# Editing a nanobody against a DUF3006 protein

The target is a DUF3006 domain-containing protein from Bacillaceae: MCANKYVVDRFDDFFVVLFEKDNKANKLVILKDKFTINAKVGDLLEIHFNKEKSGYDFIALKEETDDAKQRLLDLIEGMKMHKN

The starting binder is a 118-residue nanobody: QVKLEESGGGLVQAGGSLRLSCAASGSPVREYLVGWFRQAPGKEREFVADIIGPGGSTYYADSVKGRFTIYRDNYKNTVYLQMNSLKPEDTAVYYCNAVKVGARPNYWGQGTQVTVSS

Predicted starting complex, target first:
């Protein structure tokens, strides 16, 4: 079984360090030049290593994250306006 | 493929120092993120420090900043953890870990025991 869901741990000058969602001790390191997705520390990504292309396929789980964030923002905005 | 062998652990009095070594074979250590984790009895394995890339950028857990120094000798293919001002809470098995840039398998050493007595 291969883990393919990662959380962005940090950026340095040349690299992105990530850890597996379910095992923080397992790290993945990607050159910034190969990290072609717009992501921030803490973001959840699906990453597929593609031997045939000698690179990575990135899938942002932002729709799930953005949906959850948007639902929270909508709830907060409704509470703030007291549309009771 | 990389194989890791830790050494340098032992018994030391509080306030003392130890240097751990993580000797790598099979691949150049400069191609890896190499780090130290530690595990005390009954606790989860926790991050200590790591070093990455040709530039040797380092990162430390807050609990060890200013006391521990990680560094790399590319000619000896070895990563060191200098541990100063040791405290009883530093007592743990210390594990070396490596992951090659762009690759998934993390490699682990066998661990080396560090015991700090008061």
């Amino acid at each position: 079984m291969c883990a393919n869901k990662y959380v962005v741990d940090r950026f340095d000058d040349f690299f992105v360090v990530l850890f597996e969602k379910d095992n923080k001790a397992n790290k993945l390191v990607i050159l910034k030049d190969k990290f072609t997705i717009n992501a921030k520390v803490g973001d959840l990504l699906e990453i597929h290593f593609n031997k045939e292309k000698s690179g990575y396929d990135f899938i942002a789980l932002k729709e799930e994250t953005d949906d959850a964030k948007q639902r929270l923002l909508d709830l907060i905005e409704g509470m703030k306006m007291h549309k009771n | 493929q990389v194989k890791l062998e830790e050494s340098g652990g032992g018994l030391v009095q509080a306030g003392g120092s130890l240097r751990l070594s993580c000797a790598a074979s099979g691949s150049p250590v400069r191609e890896y993120l190499v780090g130290w984790f530690r595990q005390a009895p009954g606790k989860e394995r926790e991050f200590v420090a790591d070093i990455i890339g040709p530039g040797g950028s380092t990162y430390y857990a807050d609990s060890v900043k200013g006391r521990f120094t990680i560094y790399r000798d590319n000619y000896k293919n070895t990563v060191y953890l200098q541990m100063n001002s040791l405290k009883p809470e530093d007592t743990a098995v210390y594990y070396c870990n490596a992951v090659k840039v762009g690759a998934r398998p993390n490699y682990w050493g066998q661990g080396t025991q560090v015991t700090v007595s008061s």

The site centers on the target's strands, which present hydrophobic Phe15 and Val29 and positively charged Arg10 and Lys27. Its loops add the acidic pair Asp12 and Asp13, along with Ala25 and Asn26. The nanobody approaches with its three binding loops, CDR1 to CDR3, and part of its framework. Residues are numbered sequentially along each chain, not by an antibody scheme.

All structures and outcomes here are computed predictions, not measurements. Each round edits the best design so far and is compared with it.

## Round 1: Ile52Leu

With Ile52Leu in CDR2, the modelled interface deteriorates. Leucine lies against the target's Phe15 and Val29 just as isoleucine does, but in CDR3, Arg104 loses the target's Cys2 and Asn106 no longer rests against its Asn26. Moving a methyl branch may shift the whole pose. Ile52 stays.

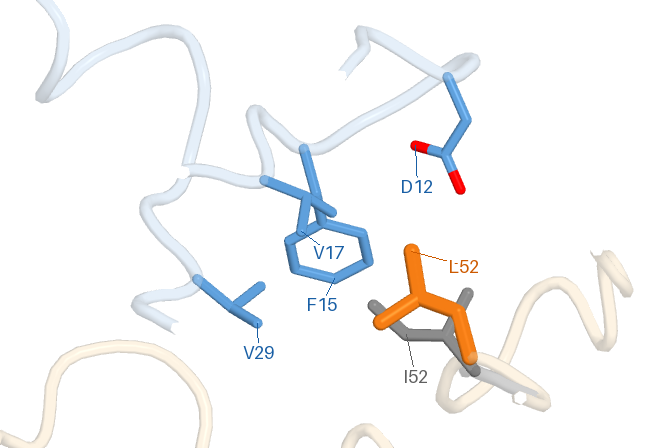
Ile52Leu near the target's Phe15 and Val29, with the old binder laid onto the new pose, the old side chain gray, the new one orange and target residues blue. Each close-up shows one of several predicted models, with close polar atoms joined by dashes; only those that persist from model to model count as bonds in the text.

## Round 2: Asn106Gln

Asn106Gln, in CDR3, is predicted to be harmful. The longer amide still touches the target's Asn26 and hydrogen-bonds to the backbone of its Lys27, while the binder's Arg104 leaves the target's Cys2. The extra length may nudge the loop, and the edit is dropped.

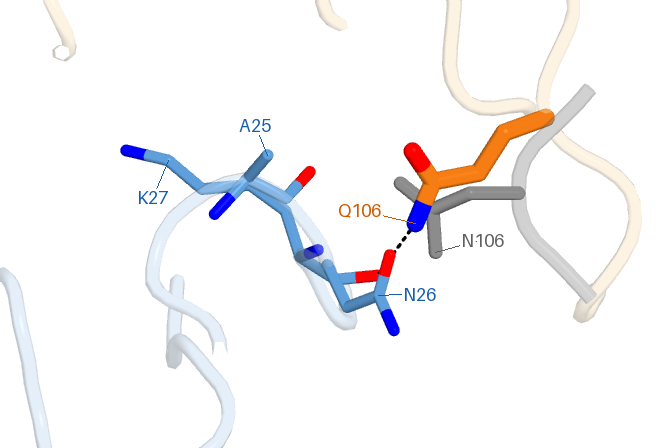
Asn106Gln with the target's Ala25, Asn26 and Lys27.

## Round 3: Ser57Asn

Ser57Asn, in CDR2, brings a predicted gain. Serine only grazes the target's Asp12, whereas asparagine settles against it and hydrogen-bonds to both Asp12 and Asp13. Its amide reaches farther and can donate hydrogen bonds, which plausibly suits this acidic loop. The binder's Arg104 also gains contact with the target's Phe49. Asn57 is carried forward.

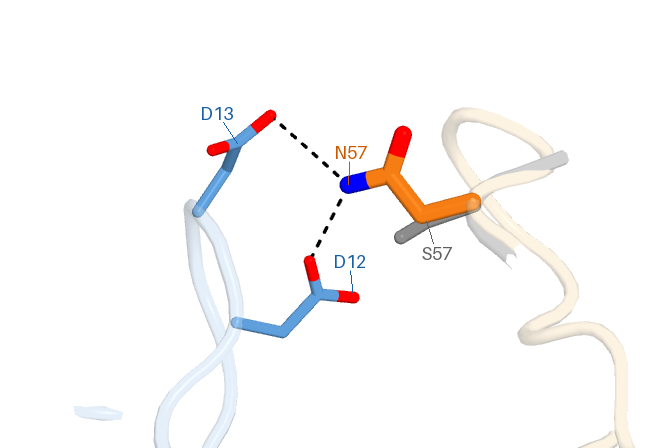
Ser57Asn beside the target's Asp12 and Asp13, with the old binder laid onto the new pose.

## Round 4: Tyr59Gln

After Tyr59Gln in CDR2, predicted binding is much weaker. Tyrosine rests against the target's Arg10, and with glutamine the binder cannot be placed reliably. An aromatic ring offers arginine a broad, flat surface that a flexible amide probably cannot replace. Tyr59 remains.

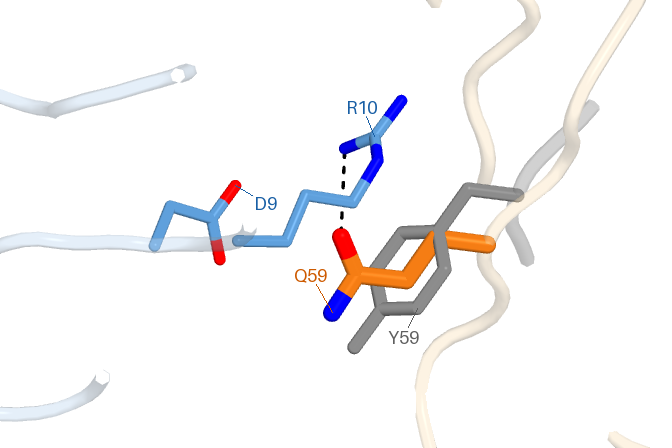
Tyr59Gln near the target's Asp9 and Arg10.

## Round 5: Asp50Thr

Asp50Thr, also in CDR2, causes a large predicted loss. In the best design so far, aspartate forms salt bridges with the target's Arg10 and Lys27. Neutral threonine cannot, and the variant's pose is uncertain. The negative charge looks like an anchor, and Asp50 is retained.

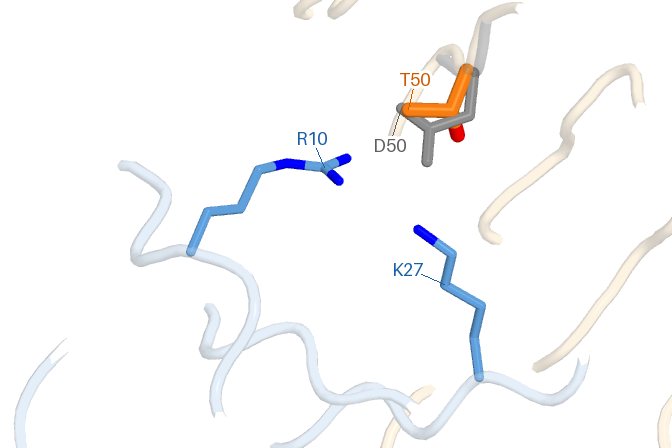
Asp50Thr with the target's Arg10 and Lys27, the variant laid onto the earlier design's pose.

## Round 6: Glu31Tyr + Ile52Leu + Ala103Glu

The modelled interface improves with Glu31Tyr + Ile52Leu + Ala103Glu. Position 31 in CDR1 has no consistent target contact before or after, and position 103 in CDR3 only brushes the target's Leu28 either way. In the Asn57 design, Ile52 touches just the target's Phe15, while Leu52 also reaches Asp12 and Val29.

That wider fit may help, but Ile52Leu alone was a predicted loss in the starting design, and no single edit can take the credit here. All three are carried forward.

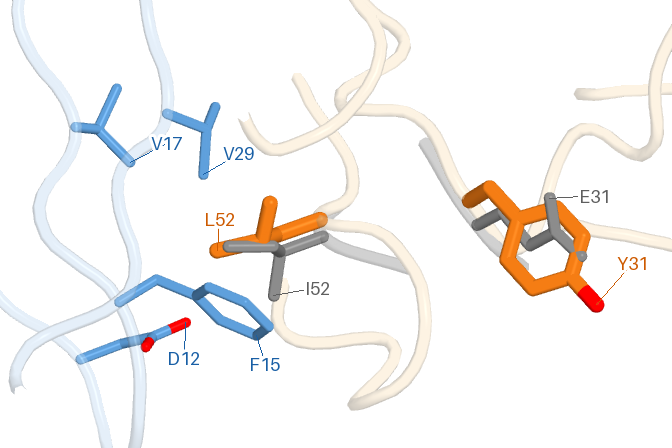
Ile52Leu and Glu31Tyr, with the target's Asp12, Phe15, Val17 and Val29.

## Round 7: Leu52Tyr

The Leu52Tyr variant is predicted to bind far worse. Tyrosine keeps the target's Phe15 but gives up Asp12 and Val29. The binder's Pro54 also loses Phe15, although its Leu33 picks up the target's Val17. The rigid ring seems too bulky to fit where leucine does, so Leu52 stays.

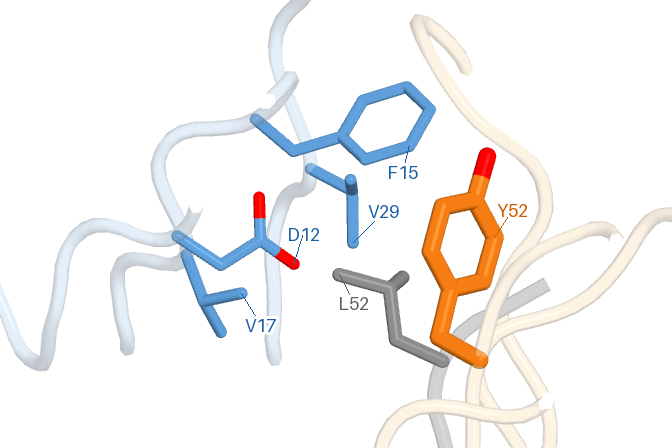
Leu52Tyr among the target's Asp12, Phe15, Val17 and Val29.

## Round 8: Leu33Gln

Leu33Gln, in CDR1, makes predicted binding weaker. Leucine lies against the target's Lys27 and Val29, and glutamine keeps only Val29. A hydrophobic side chain probably matches valine and the hydrocarbon stem of lysine better than a polar amide does. The edit is set aside.

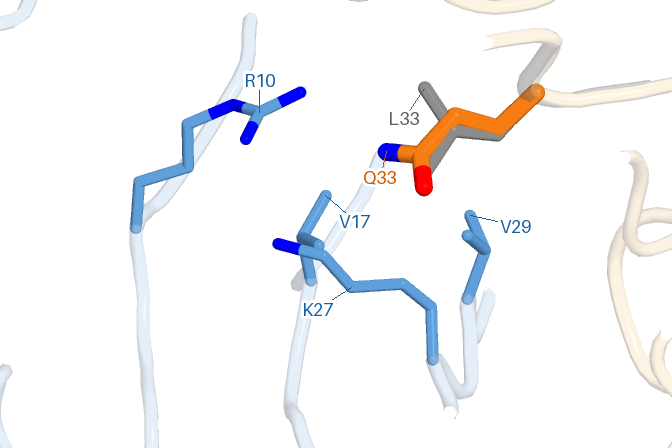
Leu33Gln near the target's Lys27 and Val29, with the old binder laid onto the new pose.

## Round 9: Arg104Lys

Arg104Lys, in CDR3, is predicted to be harmless but no help. Both residues rest against the target's Phe49, suggesting that either long, positively charged side chain can serve. The best design so far keeps Arg104.

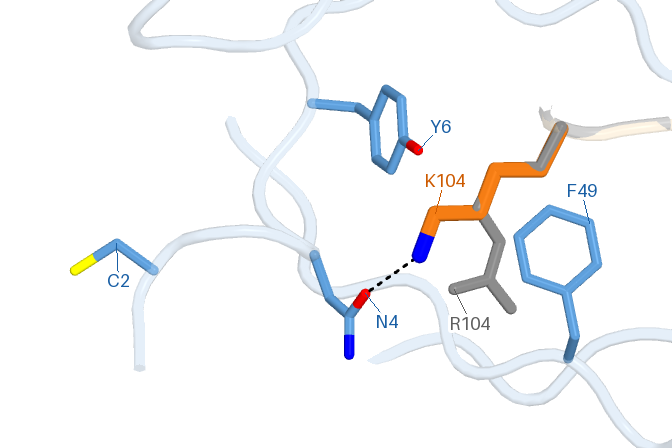
Arg104Lys with the target's Cys2, Asn4, Tyr6 and Phe49.

## Round 10: Val99His + Gly102Ser + Arg104Gly

With Val99His + Gly102Ser + Arg104Gly, all in CDR3, the modelled interface deteriorates sharply. Beforehand, Val99 touches the target's Lys27 and Arg104 its Phe49, while the backbone of Gly102 hydrogen-bonds to the target's Val29 backbone and to Tyr56. Afterward, no dependable pose emerges. Changes in bulk and flexibility may disturb the loop, but the blame cannot be divided, and none of the edits is kept.

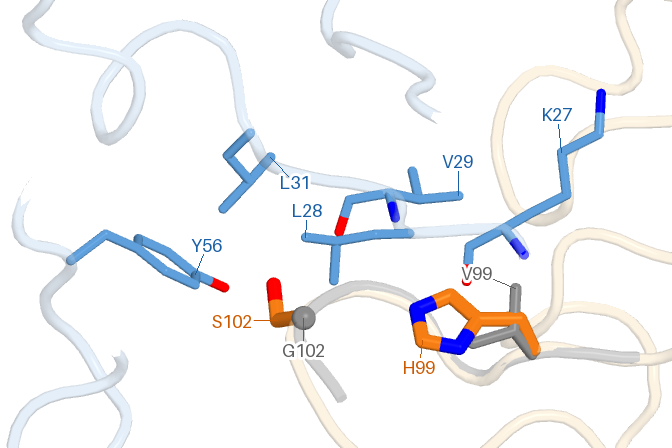
Val99His and Gly102Ser near the target's Lys27, Val29 and Tyr56, the variant laid onto the earlier design's pose.

## Round 11: Asn97Met

Asn97Met, at the base of CDR3, leaves predicted binding about the same. Asparagine skims the target's Ala25, while the longer methionine reaches its Lys27. Meanwhile the binder's Pro54 loses the target's Phe15, so the changes may cancel. Asn97 remains.

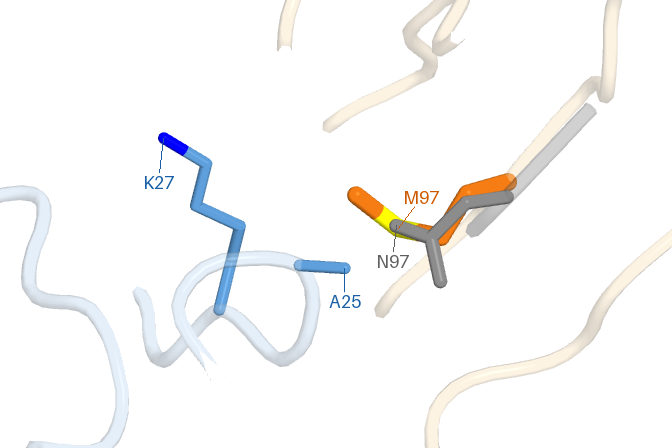
Asn97Met with the target's Ala25 and Lys27.

## Round 12: Leu52Lys

Leu52Lys is predicted to be very harmful. Lysine keeps the target's Phe15 and forms a salt bridge with Asp12, but it loses Val29 and brings positive charge close to Arg10. The binder's Asn57 also loses its hydrogen bond to Asp12. The new salt bridge apparently cannot make up for the repulsion and lost contacts, so the edit is dropped.

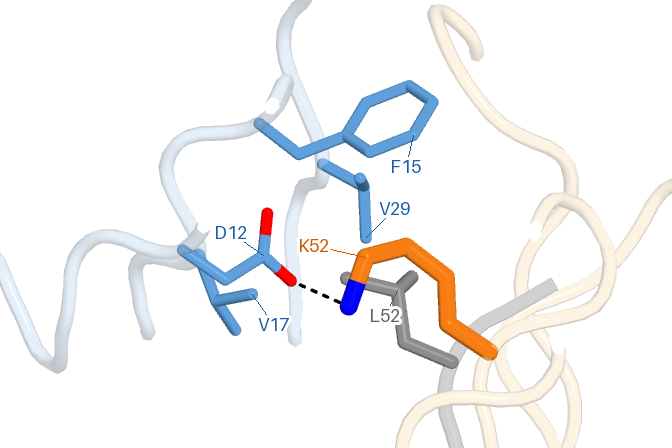
Leu52Lys among the target's Asp12, Phe15, Val17 and Val29.

## Round 13: Asn106Tyr

Asn106Tyr gives a predicted loss. Tyrosine preserves the contact with the target's Asn26 and the hydrogen bond to its Lys27 backbone, and also leans on Lys27. The binder's Asn97 gains a hydrogen bond to the target's Ala25 backbone, but its Val99 loses Lys27. The contacts alone do not explain the result, though, as with glutamine, a larger residue may unsettle CDR3. Asn106 stays.

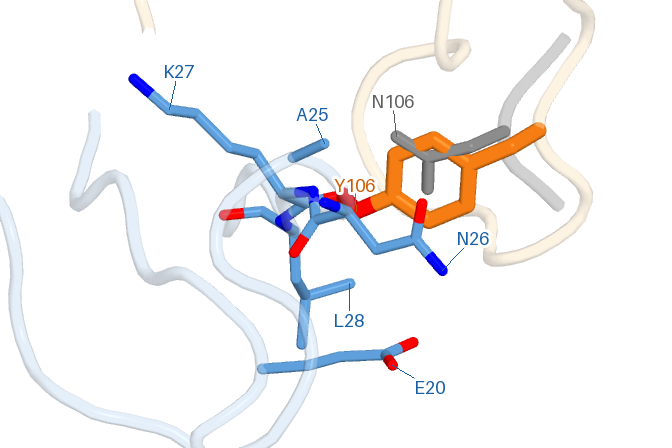
Asn106Tyr near the target's Ala25, Asn26 and Lys27.

## Round 14: Gly102Val

Predicted binding is far weaker with Gly102Val. Glycine's backbone hydrogen-bonds to the target's Val29 and Tyr56, while the valine variant finds no reliable placement. Valine branches right beside the backbone, which may obstruct this close approach. The edit is not kept.

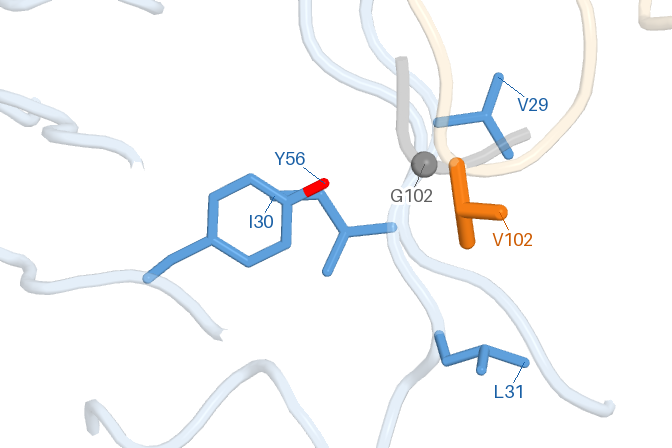
Gly102Val with the target's Val29, Ile30, Leu31 and Tyr56.

## Round 15: Gly102Glu

The Gly102Glu variant is predicted to bind better. Glutamate keeps the backbone pairing with the target's Val29 and still hydrogen-bonds to Tyr56. Its side chain lies along the target's Leu31, Lys34 and Tyr56 and forms a salt bridge with Lys34. Unlike valine, it is unbranched near the backbone, which may let it fit while carrying a negative charge out to the lysine. Glu102 joins the best design so far.

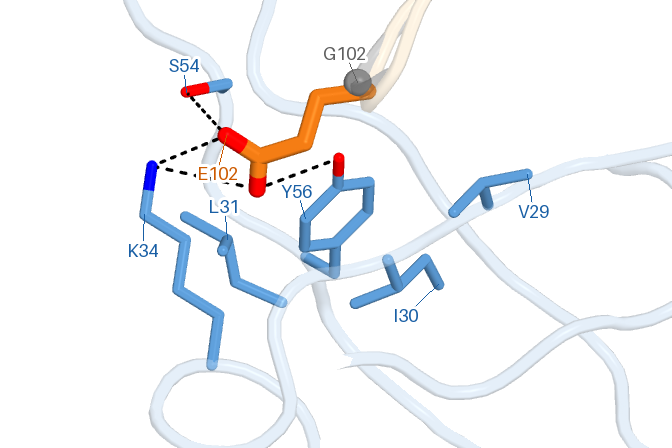
Gly102Glu near the target's Val29, Leu31, Lys34 and Tyr56, with the old binder laid onto the new pose.

## Round 16: Asn57Leu + Tyr59Trp + Arg104Tyr

Together, Asn57Leu + Tyr59Trp + Arg104Tyr are predicted to be harmful. Leu57 touches the target's Asp12 but cannot make asparagine's hydrogen bonds. Trp59 keeps the contact with the target's Arg10, while Tyr104 leaves its Phe49 and only grazes Ala3 and Tyr6.

Elsewhere, the binder's Leu52 loses Asp12, Pro54 loses Phe15, and Glu102 loses its hydrogen bond to Tyr56. The missing polar contacts may matter, but no edit is isolated, and all are discarded.

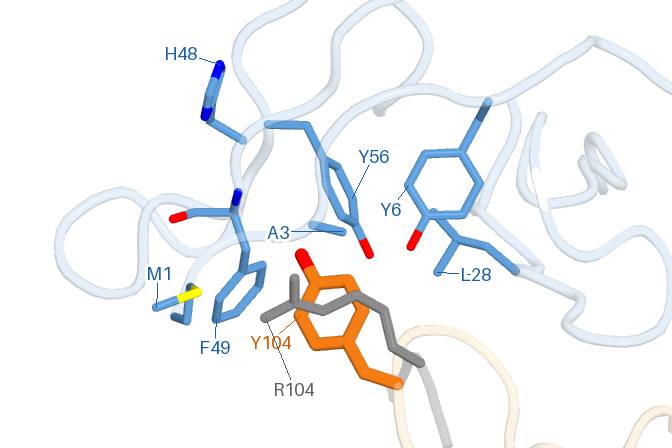
Arg104Tyr with the target's Ala3, Tyr6, Phe49 and Tyr56.

## Round 17: Leu33Tyr + Tyr59Trp + Asn97Tyr

Leu33Tyr + Tyr59Trp + Asn97Tyr produces a large predicted loss. The original residues meet the target's Lys27 and Val29 (Leu33), Arg10 (Tyr59) and, faintly, Ala25 (Asn97). The variant's pose is too uncertain to read. Enlarging all three may overcrowd the interface, though the culprit is unknown. None is carried forward.

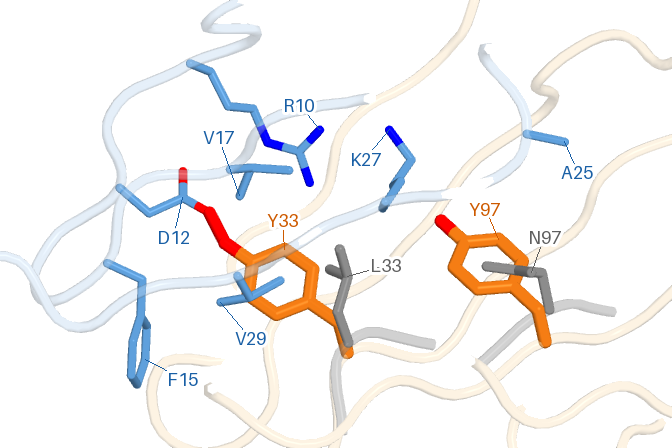
Leu33Tyr and Asn97Tyr near the target's Val17, Ala25, Lys27 and Val29.

## Round 18: Asp50Tyr + Leu52Tyr + Glu102Trp

The modelled interface deteriorates severely with Asp50Tyr + Leu52Tyr + Glu102Trp, and no trustworthy pose remains. The edits remove the acids that pair with the target's Arg10 and Lys34 and replace the leucine that fits against its Phe15 and Val29. Leu52Tyr was already a large predicted loss alone, so this round says little about the other two. The best design so far is unchanged.

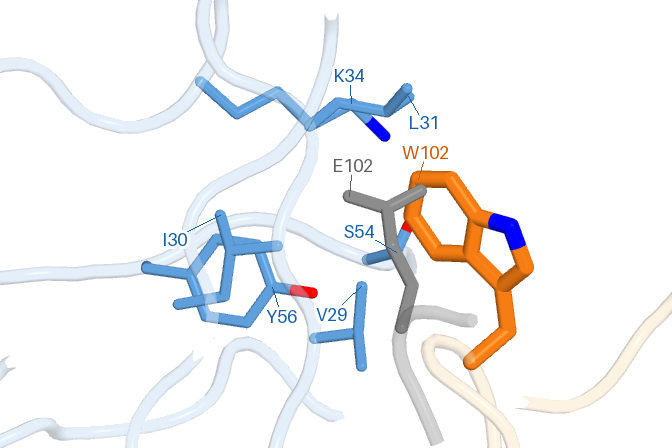
Glu102Trp near the target's Val29, Leu31, Lys34 and Tyr56, the variant laid onto the earlier design's pose.

## The final design

The best design overall comes from round 15 and carries Glu31Tyr + Ile52Leu + Ser57Asn + Gly102Glu + Ala103Glu: QVKLEESGGGLVQAGGSLRLSCAASGSPVRYYLVGWFRQAPGKEREFVADILGPGGNTYYADSVKGRFTIYRDNYKNTVYLQMNSLKPEDTAVYYCNAVKVEERPNYWGQGTQVTVSS

It is predicted to bind far better than the starting nanobody, with moderate confidence in the modelled interface.

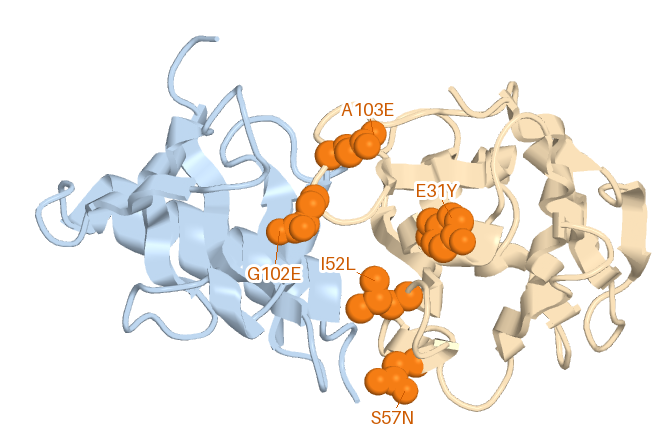
The whole final complex, with the target pale blue, the binder pale orange and the side chains that differ from the start as orange spheres.

## What this target wants from a binder

The predictions favor a compact hydrophobic center, with the binder's Leu33, Leu52, Pro54 and Val101 covering the target's Phe15 and Val29. Around it, they favor matched partners: an acid at binder position 50 and an aromatic ring at 59 for Arg10, asparagine at 57 for Asp12 and Asp13, and glutamate at 102 to reach Lys34 while pairing with the Val29 backbone.

At binder position 104, arginine or lysine serves against the target's Phe49, and at 106 asparagine is preferred to larger residues. The binder's Val99 rests on the target's Lys27, and framework Phe37 and Trp108 on Ala25, though their individual contributions are untested.

The predictions argue against losing the charge at 50 or the ring at 59, and against glutamine at 33, tyrosine or lysine at 52, and valine at 102. Added bulk or a new contact is not enough in itself: the predictions favor edits that complement the target while preserving the contacts around them.